Refining a nanobody against a Leptospira YbaB/EbfC protein

The target was a nucleoid-associated protein of the YbaB/EbfC family from an unclassified Leptospira, possibly just one domain of it. Its site comprised two helical stretches and neighboring loops, including the C-terminal tail.

Target sequence: MFNNAKEKFENLKKMKRMRSQVKNLEKELLLVDFNGESKGGQVTCTMDGKFNIKKLDISETLISSKDKKNIEKYVAEAVSKALTAAQKGSADKIQEMGGLQNLGF

Starting nanobody, 125 residues: QVQLVETGGGLVQTGGSLRLSCKASGRSLFLYVFGWFRQAPGKERDFVAKIFWLVPTVTYADSVKGRFTISRDNASNMVYLLMNNLKPEDTAVYYCAAADILRRGGINPEFYPYWGQGTQVTVSS

Predicted complex (target, then binder):
């Protein structure tokens, strides 16, 4: 009937808007960087909001030390801190878009 | 790809409790929604509960609200469904399902690309 067809059409338009919002979220998560660094800043790690490691930098001083234990320790520290920042930042971005309900979840 | 394996089904009497588990394996699950669905004999798959991993927001079907609890454990990549005060009408095969944020993972099973094999829950009178 005509009323059911109009209602179905309006629901499809709502779903398209929600889909567009989800795609925008994905784009924004890929464009933000989250940083973590070891104590003293000798290792830094950069992640995006989808948790890809974009950069991992080890200082020349730390490399030249040839201290395998400290290199491994500081890399793990920097990566862990970047991951924590990325998790919080991605959660905050989702809240800025009105939470999961506004994204159609 | 995400793989899902359900366990914990079984036979239980009315008023009893069960906890279903869903082991998720695959890539990072932070941006995934996980759902429990159930299918009684001769019926379509029905939504039971869902949870978003990163921001653990939960939603329940009206028929299970107050009796069932969905949760997840980040360390083990497990999703749980604790079912209390079980009734004969809860008898079904229970499925764990997952979708990334682009699939939206709502209450419609068609939006979930990943499914477990199912686990039988039987509630006797």

Every structure, and every gain or loss in binding, was computed rather than measured. Numbering ran sequentially along each chain, without an antibody scheme. All replacements were in the binder, and each step modified the baseline, the best design so far.

Introduced into the starting binder, p.Ser28Phe, p.Lys50Phe, p.Leu102Tyr and p.Gly105Leu compromised predicted affinity. No reliable pose emerged. Binder Lys50 in CDR2 had hydrogen-bonded to the backbone of target Phe105, which a phenylalanine side chain cannot do, though the other replacements may also have contributed.

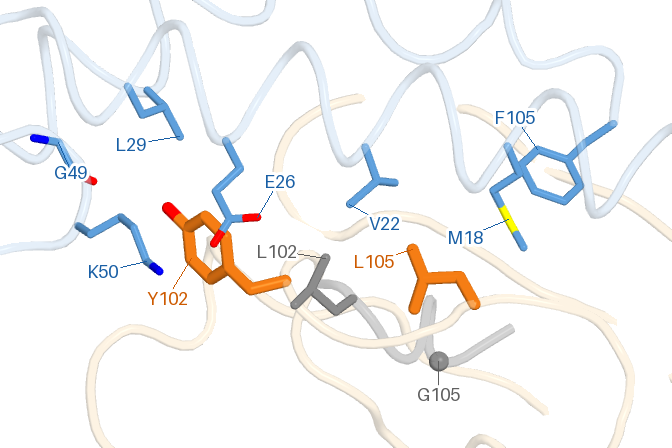
p.Leu102Tyr and p.Gly105Leu near target Val22, Glu26 and Phe105, with old side chains gray, new ones orange and target residues blue. Throughout, dashed lines are the polar contacts of just the one model drawn; the description keeps to bonds found in a majority of the models.

The computed verdict on p.Leu31Asn, p.Phe52Met, p.Asp100Thr and p.Arg104Asn was worsened binding. Binder Leu31 had rested against target Lys50, and binder Phe52 against target Ile94 and Leu100. The new complex was too uncertain to show what became of either contact.

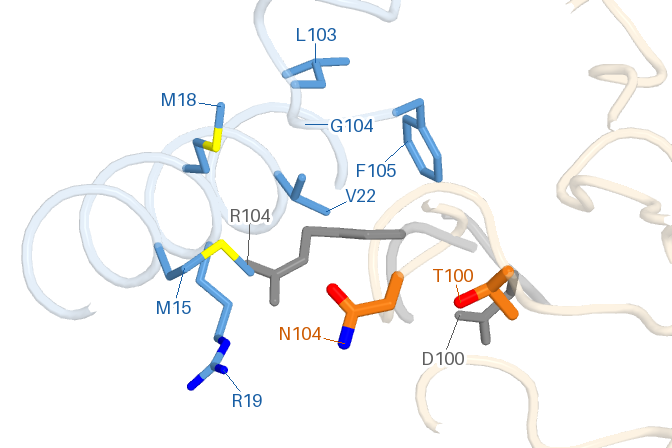
p.Arg104Asn and p.Asp100Thr overlaid on the baseline pose, with target Arg19 and Val22.

Against the baseline, p.Ser28Asn, p.Phe52Leu and p.Gly105Pro lowered predicted affinity. Binder Ser28 and Gly105 had only grazed the target, so the main contact altered was that of binder Phe52. Without a dependable pose, the cause stayed open.

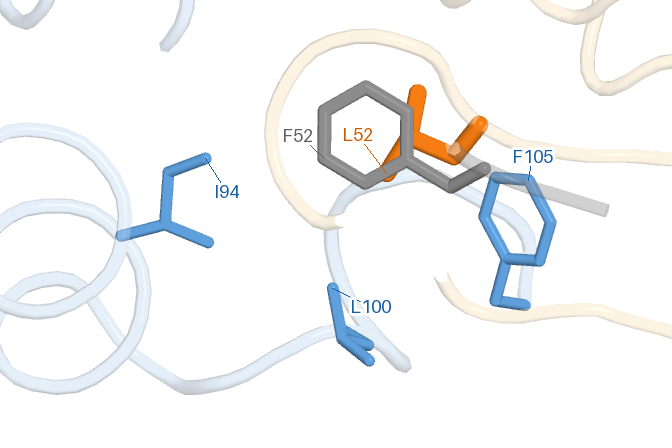
p.Phe52Leu with target Ile94, Leu100 and Phe105.

Together, p.Phe30Met, p.Leu54Tyr and p.Leu102Trp gave a weaker predicted affinity, with no settled pose. Both binder leucines had lain against target helices, Leu54 at Gln87, Ser90 and Ala91, and Leu102 at Val22 and Glu26. The bulkier rings may have fitted poorly.

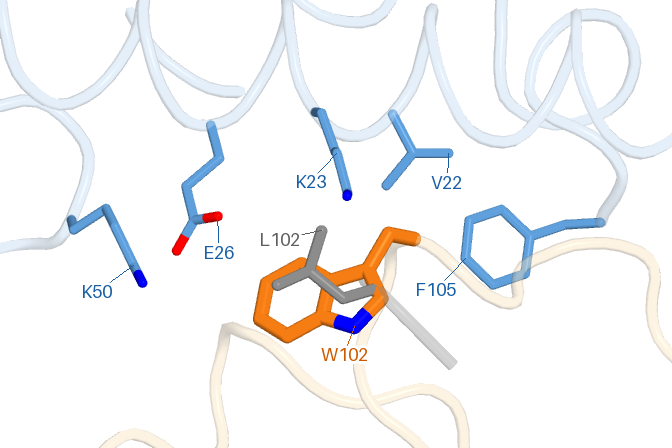
p.Leu102Trp overlaid on the baseline pose, with target Val22 and Glu26.

For p.Leu54Gly, p.Val55Ile, p.Arg104His and p.Phe111Leu, modelled binding held about steady. Binder positions 54 and 111 lost their contacts, but Ile55 reached target Ile94 as well as Ala91. Binder His104 hydrogen-bonded to the backbone of target Gly104, whereas the arginine had sat near the like charge of target Arg19. Gains and losses perhaps cancelled, and the baseline stayed.

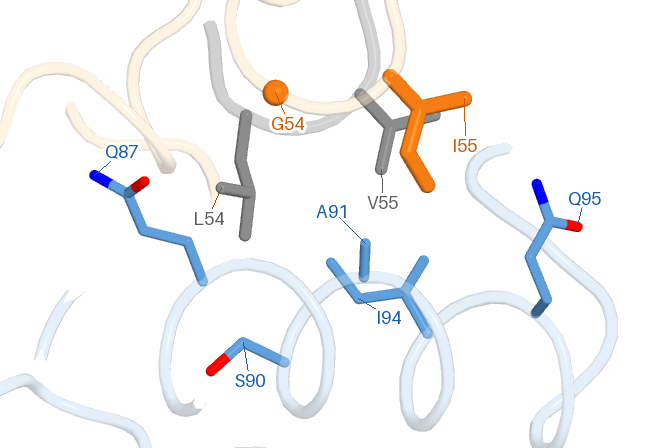
p.Val55Ile and p.Leu54Gly with target Gln87, Ala91 and Ile94.

Relative to the baseline, p.Val58Thr, p.Leu102Phe and p.Gly105Pro greatly raised predicted affinity. In CDR3, binder Phe102 kept the leucine's contacts with target Val22 and Glu26 and added Leu25, Leu29 and Lys50. A flat, nonpolar ring plausibly suited these aliphatic side chains and the hydrocarbon stems of the charged ones. Binder Pro105 settled against target Phe105 and may have stiffened the loop, while Thr58 made no lasting contact. All three were carried into the new baseline.

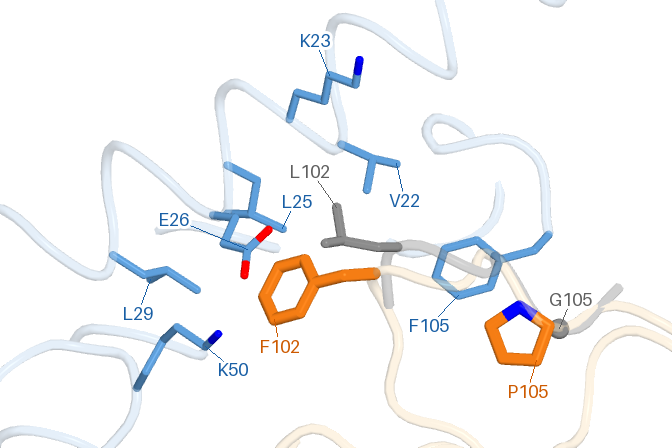
p.Leu102Phe and p.Gly105Pro with target Val22, Leu25, Leu29 and Phe105.

Introducing p.Ser28Thr, p.Leu54Ser, p.Phe102Pro and p.Arg104Ser severely compromised expected affinity. No credible pose remained. Proline could hardly cover the surface that binder Phe102 had, and the serines offered little nonpolar bulk.

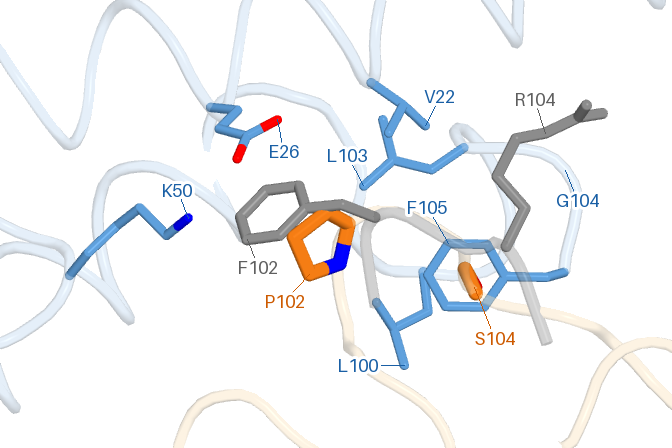
p.Phe102Pro and p.Arg104Ser overlaid on the baseline pose, with target Val22 and Glu26.

The prediction for p.Phe52Thr, p.Leu54Asp, p.Phe102Val and p.Arg104Asp was much worse binding. Aspartate at binder position 104 might have complemented target Arg19, but no trustworthy pose supported that. The set also shrank two aromatic side chains and put a charge where leucine had packed.

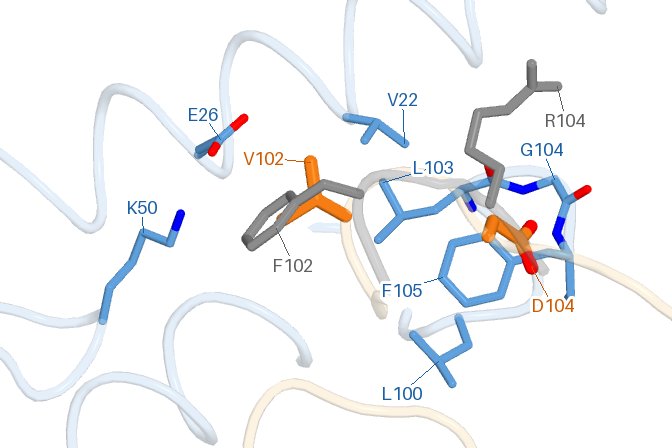
p.Phe102Val and p.Arg104Asp overlaid on the baseline pose, with target Val22 and Phe105.

Compared with the baseline, p.Lys50Trp, p.Phe102Tyr and p.Arg104Leu lowered modelled affinity. Binder Trp50 lay against target Leu100 and Phe105, and binder Leu104 removed the like-charge pairing while reaching target Met18. Binder Tyr102, however, lost target Leu25 and Leu29, suggesting that its hydroxyl was unwelcome on that nonpolar patch.

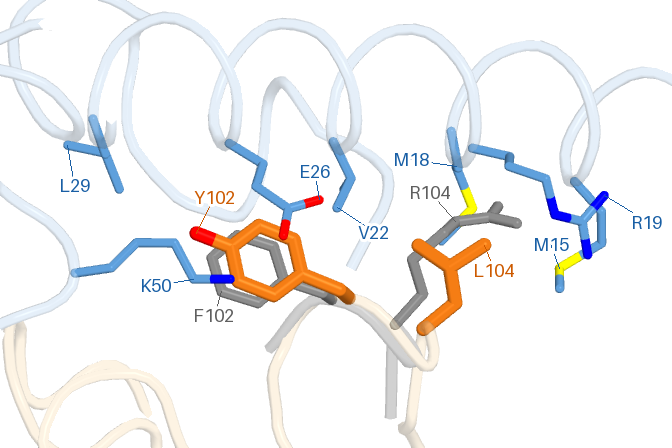
p.Arg104Leu and p.Phe102Tyr with target Met18, Arg19, Val22 and Glu26.

With p.Phe30Tyr, p.Phe52Asp, p.Phe102Leu and p.Gly106Tyr, predicted affinity fell steeply, and the pose became unreliable. The set restored the shorter-reaching leucine at binder position 102 and placed a charge where binder Phe52 had met target Ile94 and Leu100. Either could have been costly.

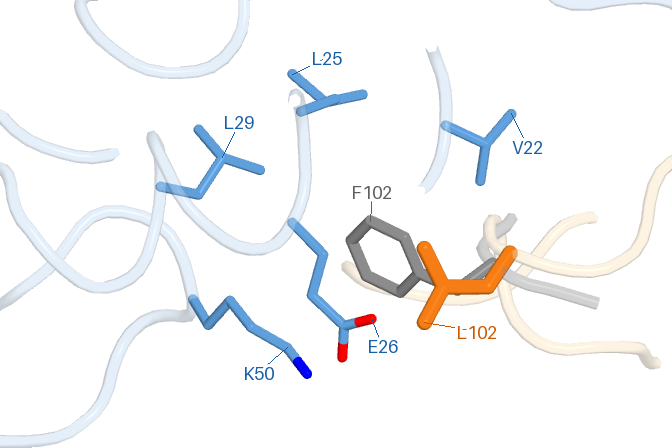
p.Phe102Leu overlaid on the baseline pose, with target Leu25 and Leu29.

The verdict on p.Phe52Val, p.Val55Ile, p.Phe102Ile and p.Arg104Val was far poorer computed binding. Every new side chain was hydrophobic, yet no convincing complex formed. Shape probably mattered too, since β-branched residues concentrate their bulk near the backbone.

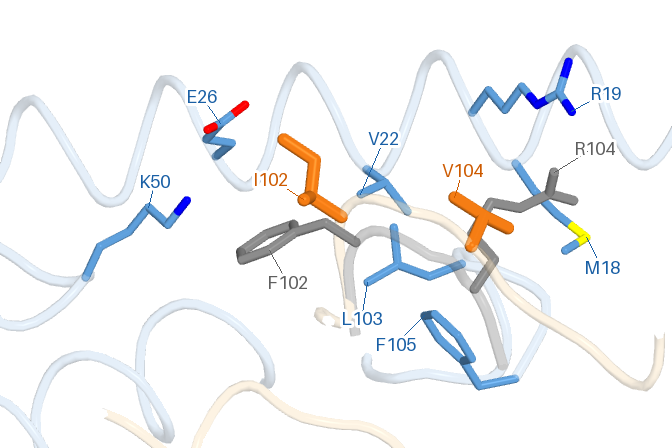
p.Phe102Ile and p.Arg104Val with target Arg19, Val22 and Glu26.

Against the same baseline, p.Val55Glu, p.Phe102Tyr and p.Arg104Tyr sharply lowered predicted affinity. Binder Val55 had touched target Ala91 and Gln95, where a charge may have been awkward. Tyrosine at binder position 102 had allowed a defined pose earlier, so its companions probably contributed to the lack of one here.

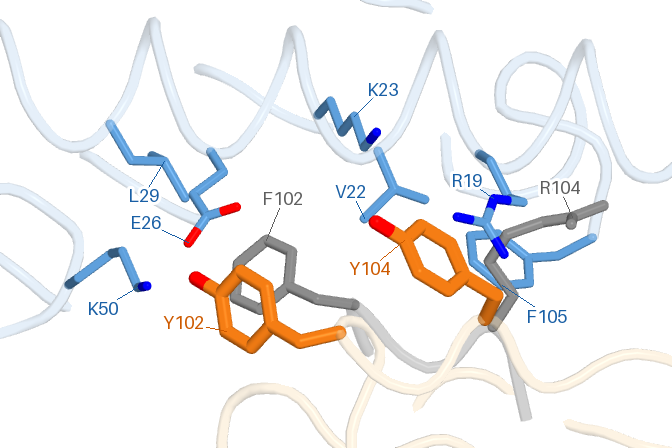
p.Arg104Tyr and p.Phe102Tyr with target Arg19, Val22 and Leu29.

In combination, p.Phe52Trp, p.Leu54Ser and p.Phe102Met gave a greatly reduced expected affinity. The set enlarged one binder ring, removed another and trimmed the side chain facing target Ala91. The uncertain pose could not separate these effects.

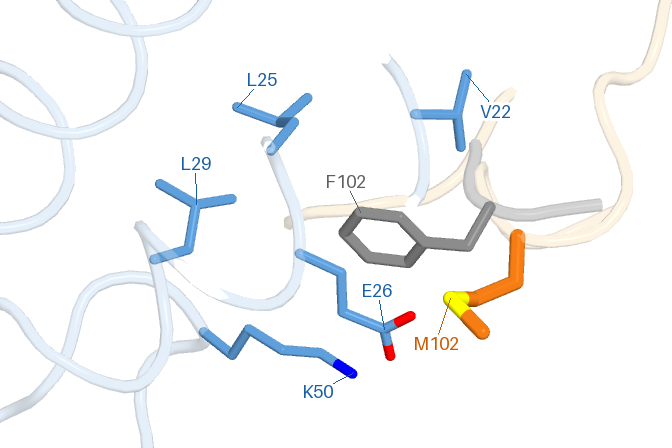
p.Phe102Met overlaid on the baseline pose, with target Val22, Leu25 and Leu29.

For p.Phe30Val, p.Phe52Met and p.Phe102Gln, modelled binding worsened markedly, leaving no dependable pose. Three binder rings went at once, and polar glutamine was presumably a poor partner for target Leu25 and Leu29.

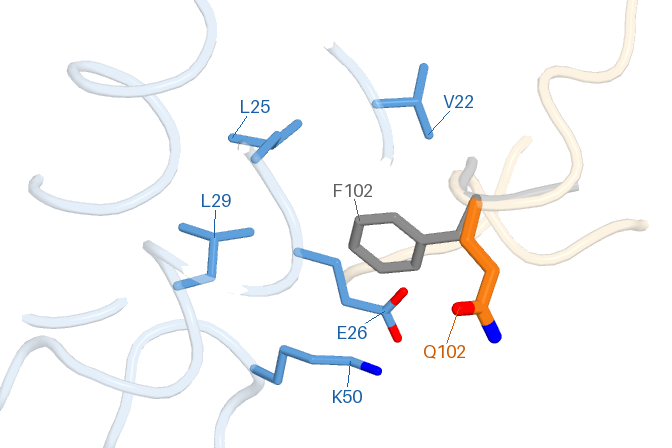
p.Phe102Gln overlaid on the baseline pose, with target Leu25, Glu26 and Leu29.

Relative to the baseline, p.Phe30Asn, p.Leu31Phe, p.Phe52Trp and p.Val55Gly greatly lowered predicted affinity. In CDR1, binder Phe30 and Leu31 had both leaned on target Phe51. No firm pose emerged, so keeping binder Phe102 was apparently not enough.

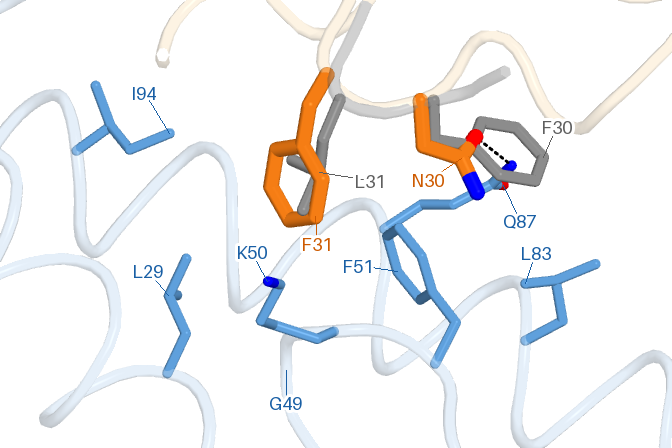
p.Leu31Phe and p.Phe30Asn with target Lys50, Phe51 and Gln87.

Introduced together, p.Phe30Gly, p.Phe52Leu and p.Arg104Gly badly compromised computed affinity. Binder position 30 let go of target Phe51, Leu83 and Gln87, and position 104 released target Arg19, Val22 and Phe105. Binder Leu52 only brushed target Ile94 and Leu100. New packing elsewhere seemingly could not offset these combined losses.

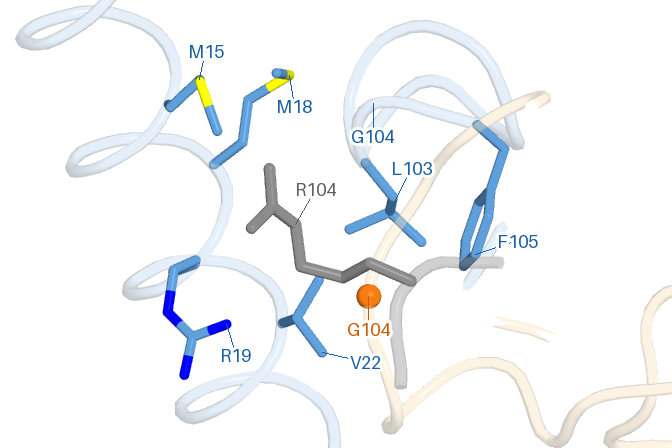
p.Arg104Gly with target Arg19, Val22 and Phe105.

The predicted verdict on p.Val33Ile, p.Phe52Leu and p.Phe111Asp was improved binding. Binder Ile33 packed against target Leu103 and Phe105, where valine had made only glancing contact with the tail. Binder Leu52 traded target Ile94 and Leu100 for Phe105, and binder Lys50 hydrogen-bonded to the backbone of target Leu103. Binder position 111 stayed out of steady contact, and a few contacts elsewhere lapsed. Leu52 had appeared in losing sets, so it may have needed the larger Ile33 to help cradle the tail. This design became the baseline.

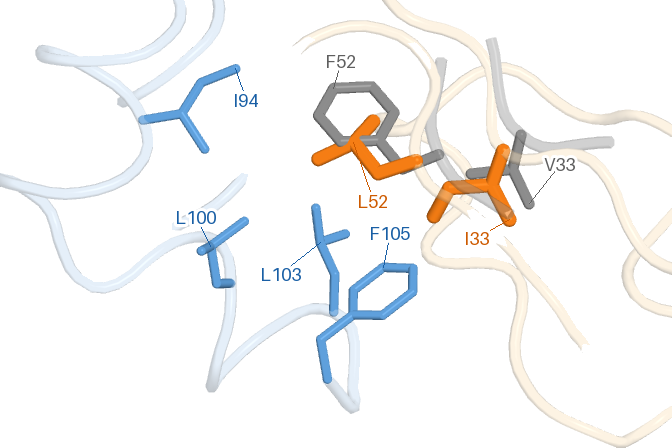
p.Phe52Leu and p.Val33Ile with target Leu100, Leu103 and Phe105.

From that baseline, p.Ser28Asn, p.Phe30Gly, p.Ile101Leu and p.Arg104Gly raised predicted affinity. Binder Asn28 packed on target Phe51, and binder Phe102 regained target Leu25, lost in the previous step. Yet binder Gly30, Leu101 and Gly104 only skimmed the target, so contacts did not fully explain the gain. Both glycines had also been in a losing set, suggesting that their effect depended on context. All four replacements were kept.

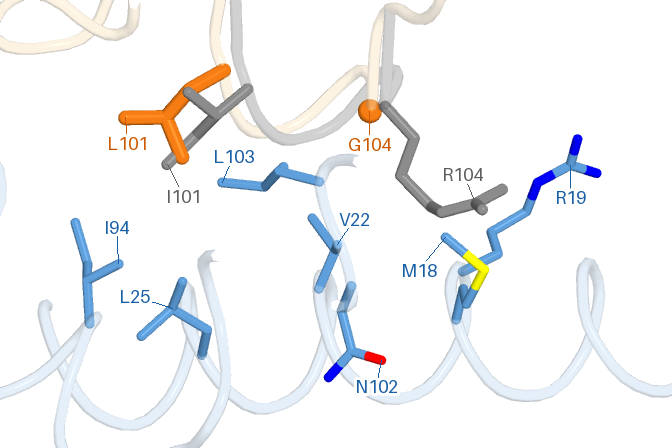
p.Arg104Gly and p.Ile101Leu with target Arg19, Val22 and Leu103.

Added to this design, p.Leu52Met, p.Thr59Ser and p.Phe102Met gave a much weaker predicted affinity. Binder Met52 gained target Ile94 and Leu100, and binder Ser59 preserved a hydrogen bond to the backbone of target Gly104. Binder Met102, though, lost target Leu25, Leu29 and Lys50, making the missing ring the likeliest cause.

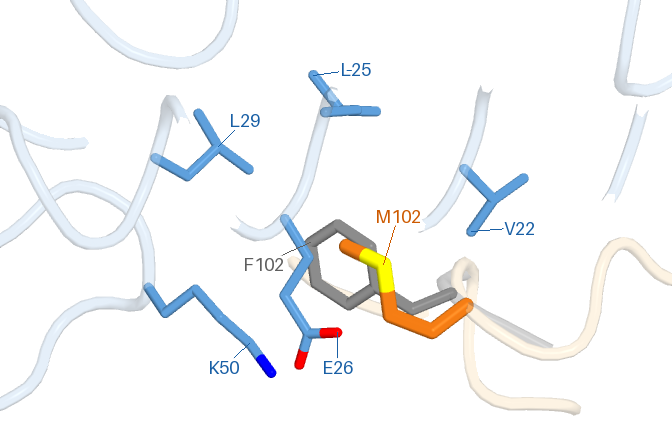
p.Phe102Met with target Val22, Leu25, Leu29 and Lys50.

The best design was therefore the baseline from the eighteenth step, with a confidently modelled interface and far better predicted binding than the start. It carried p.Ser28Asn, p.Phe30Gly, p.Val33Ile, p.Phe52Leu, p.Val58Thr, p.Ile101Leu, p.Leu102Phe, p.Arg104Gly, p.Gly105Pro and p.Phe111Asp.

Final sequence: QVQLVETGGGLVQTGGSLRLSCKASGRNLGLYIFGWFRQAPGKERDFVAKILWLVPTTTYADSVKGRFTISRDNASNMVYLLMNNLKPEDTAVYYCAAADLFRGPGINPEDYPYWGQGTQVTVSS

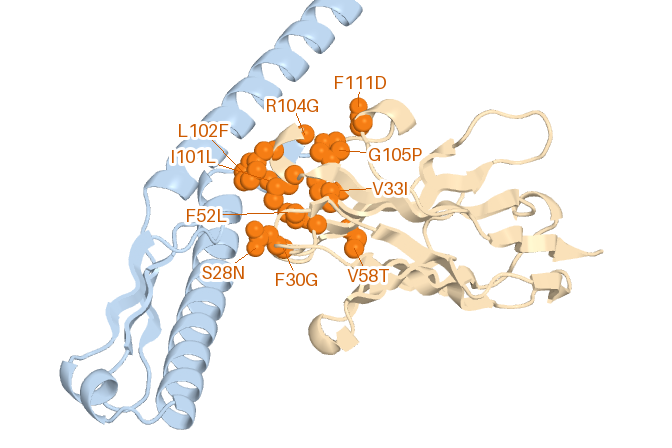
The final complex, with the target pale blue, the binder pale orange and side chains differing from the start as orange spheres.

Although no replacement was tested alone, the predictions most consistently favored phenylalanine at binder position 102, spanning target Val22, Leu25, Glu26, Leu29 and Lys50. At the target's tail, they favored aliphatic binder Ile33 and Leu52 around Phe105, with binder Thr57 alongside and polar binder Lys50 and Thr59 bonding to the backbone. Binder Asn28 and Leu31 covered target Phe51, while binder Leu54 supplied moderate nonpolar bulk against target Gln87, Ser90 and Ala91. Binder position 105 accommodated proline, and positions 30 and 104 could do without side chains once the tail was held this way. The predictions argued against giving up binder Phe102, even for tyrosine or methionine, and more tentatively against negative charges at binder positions 52, 54 and 55.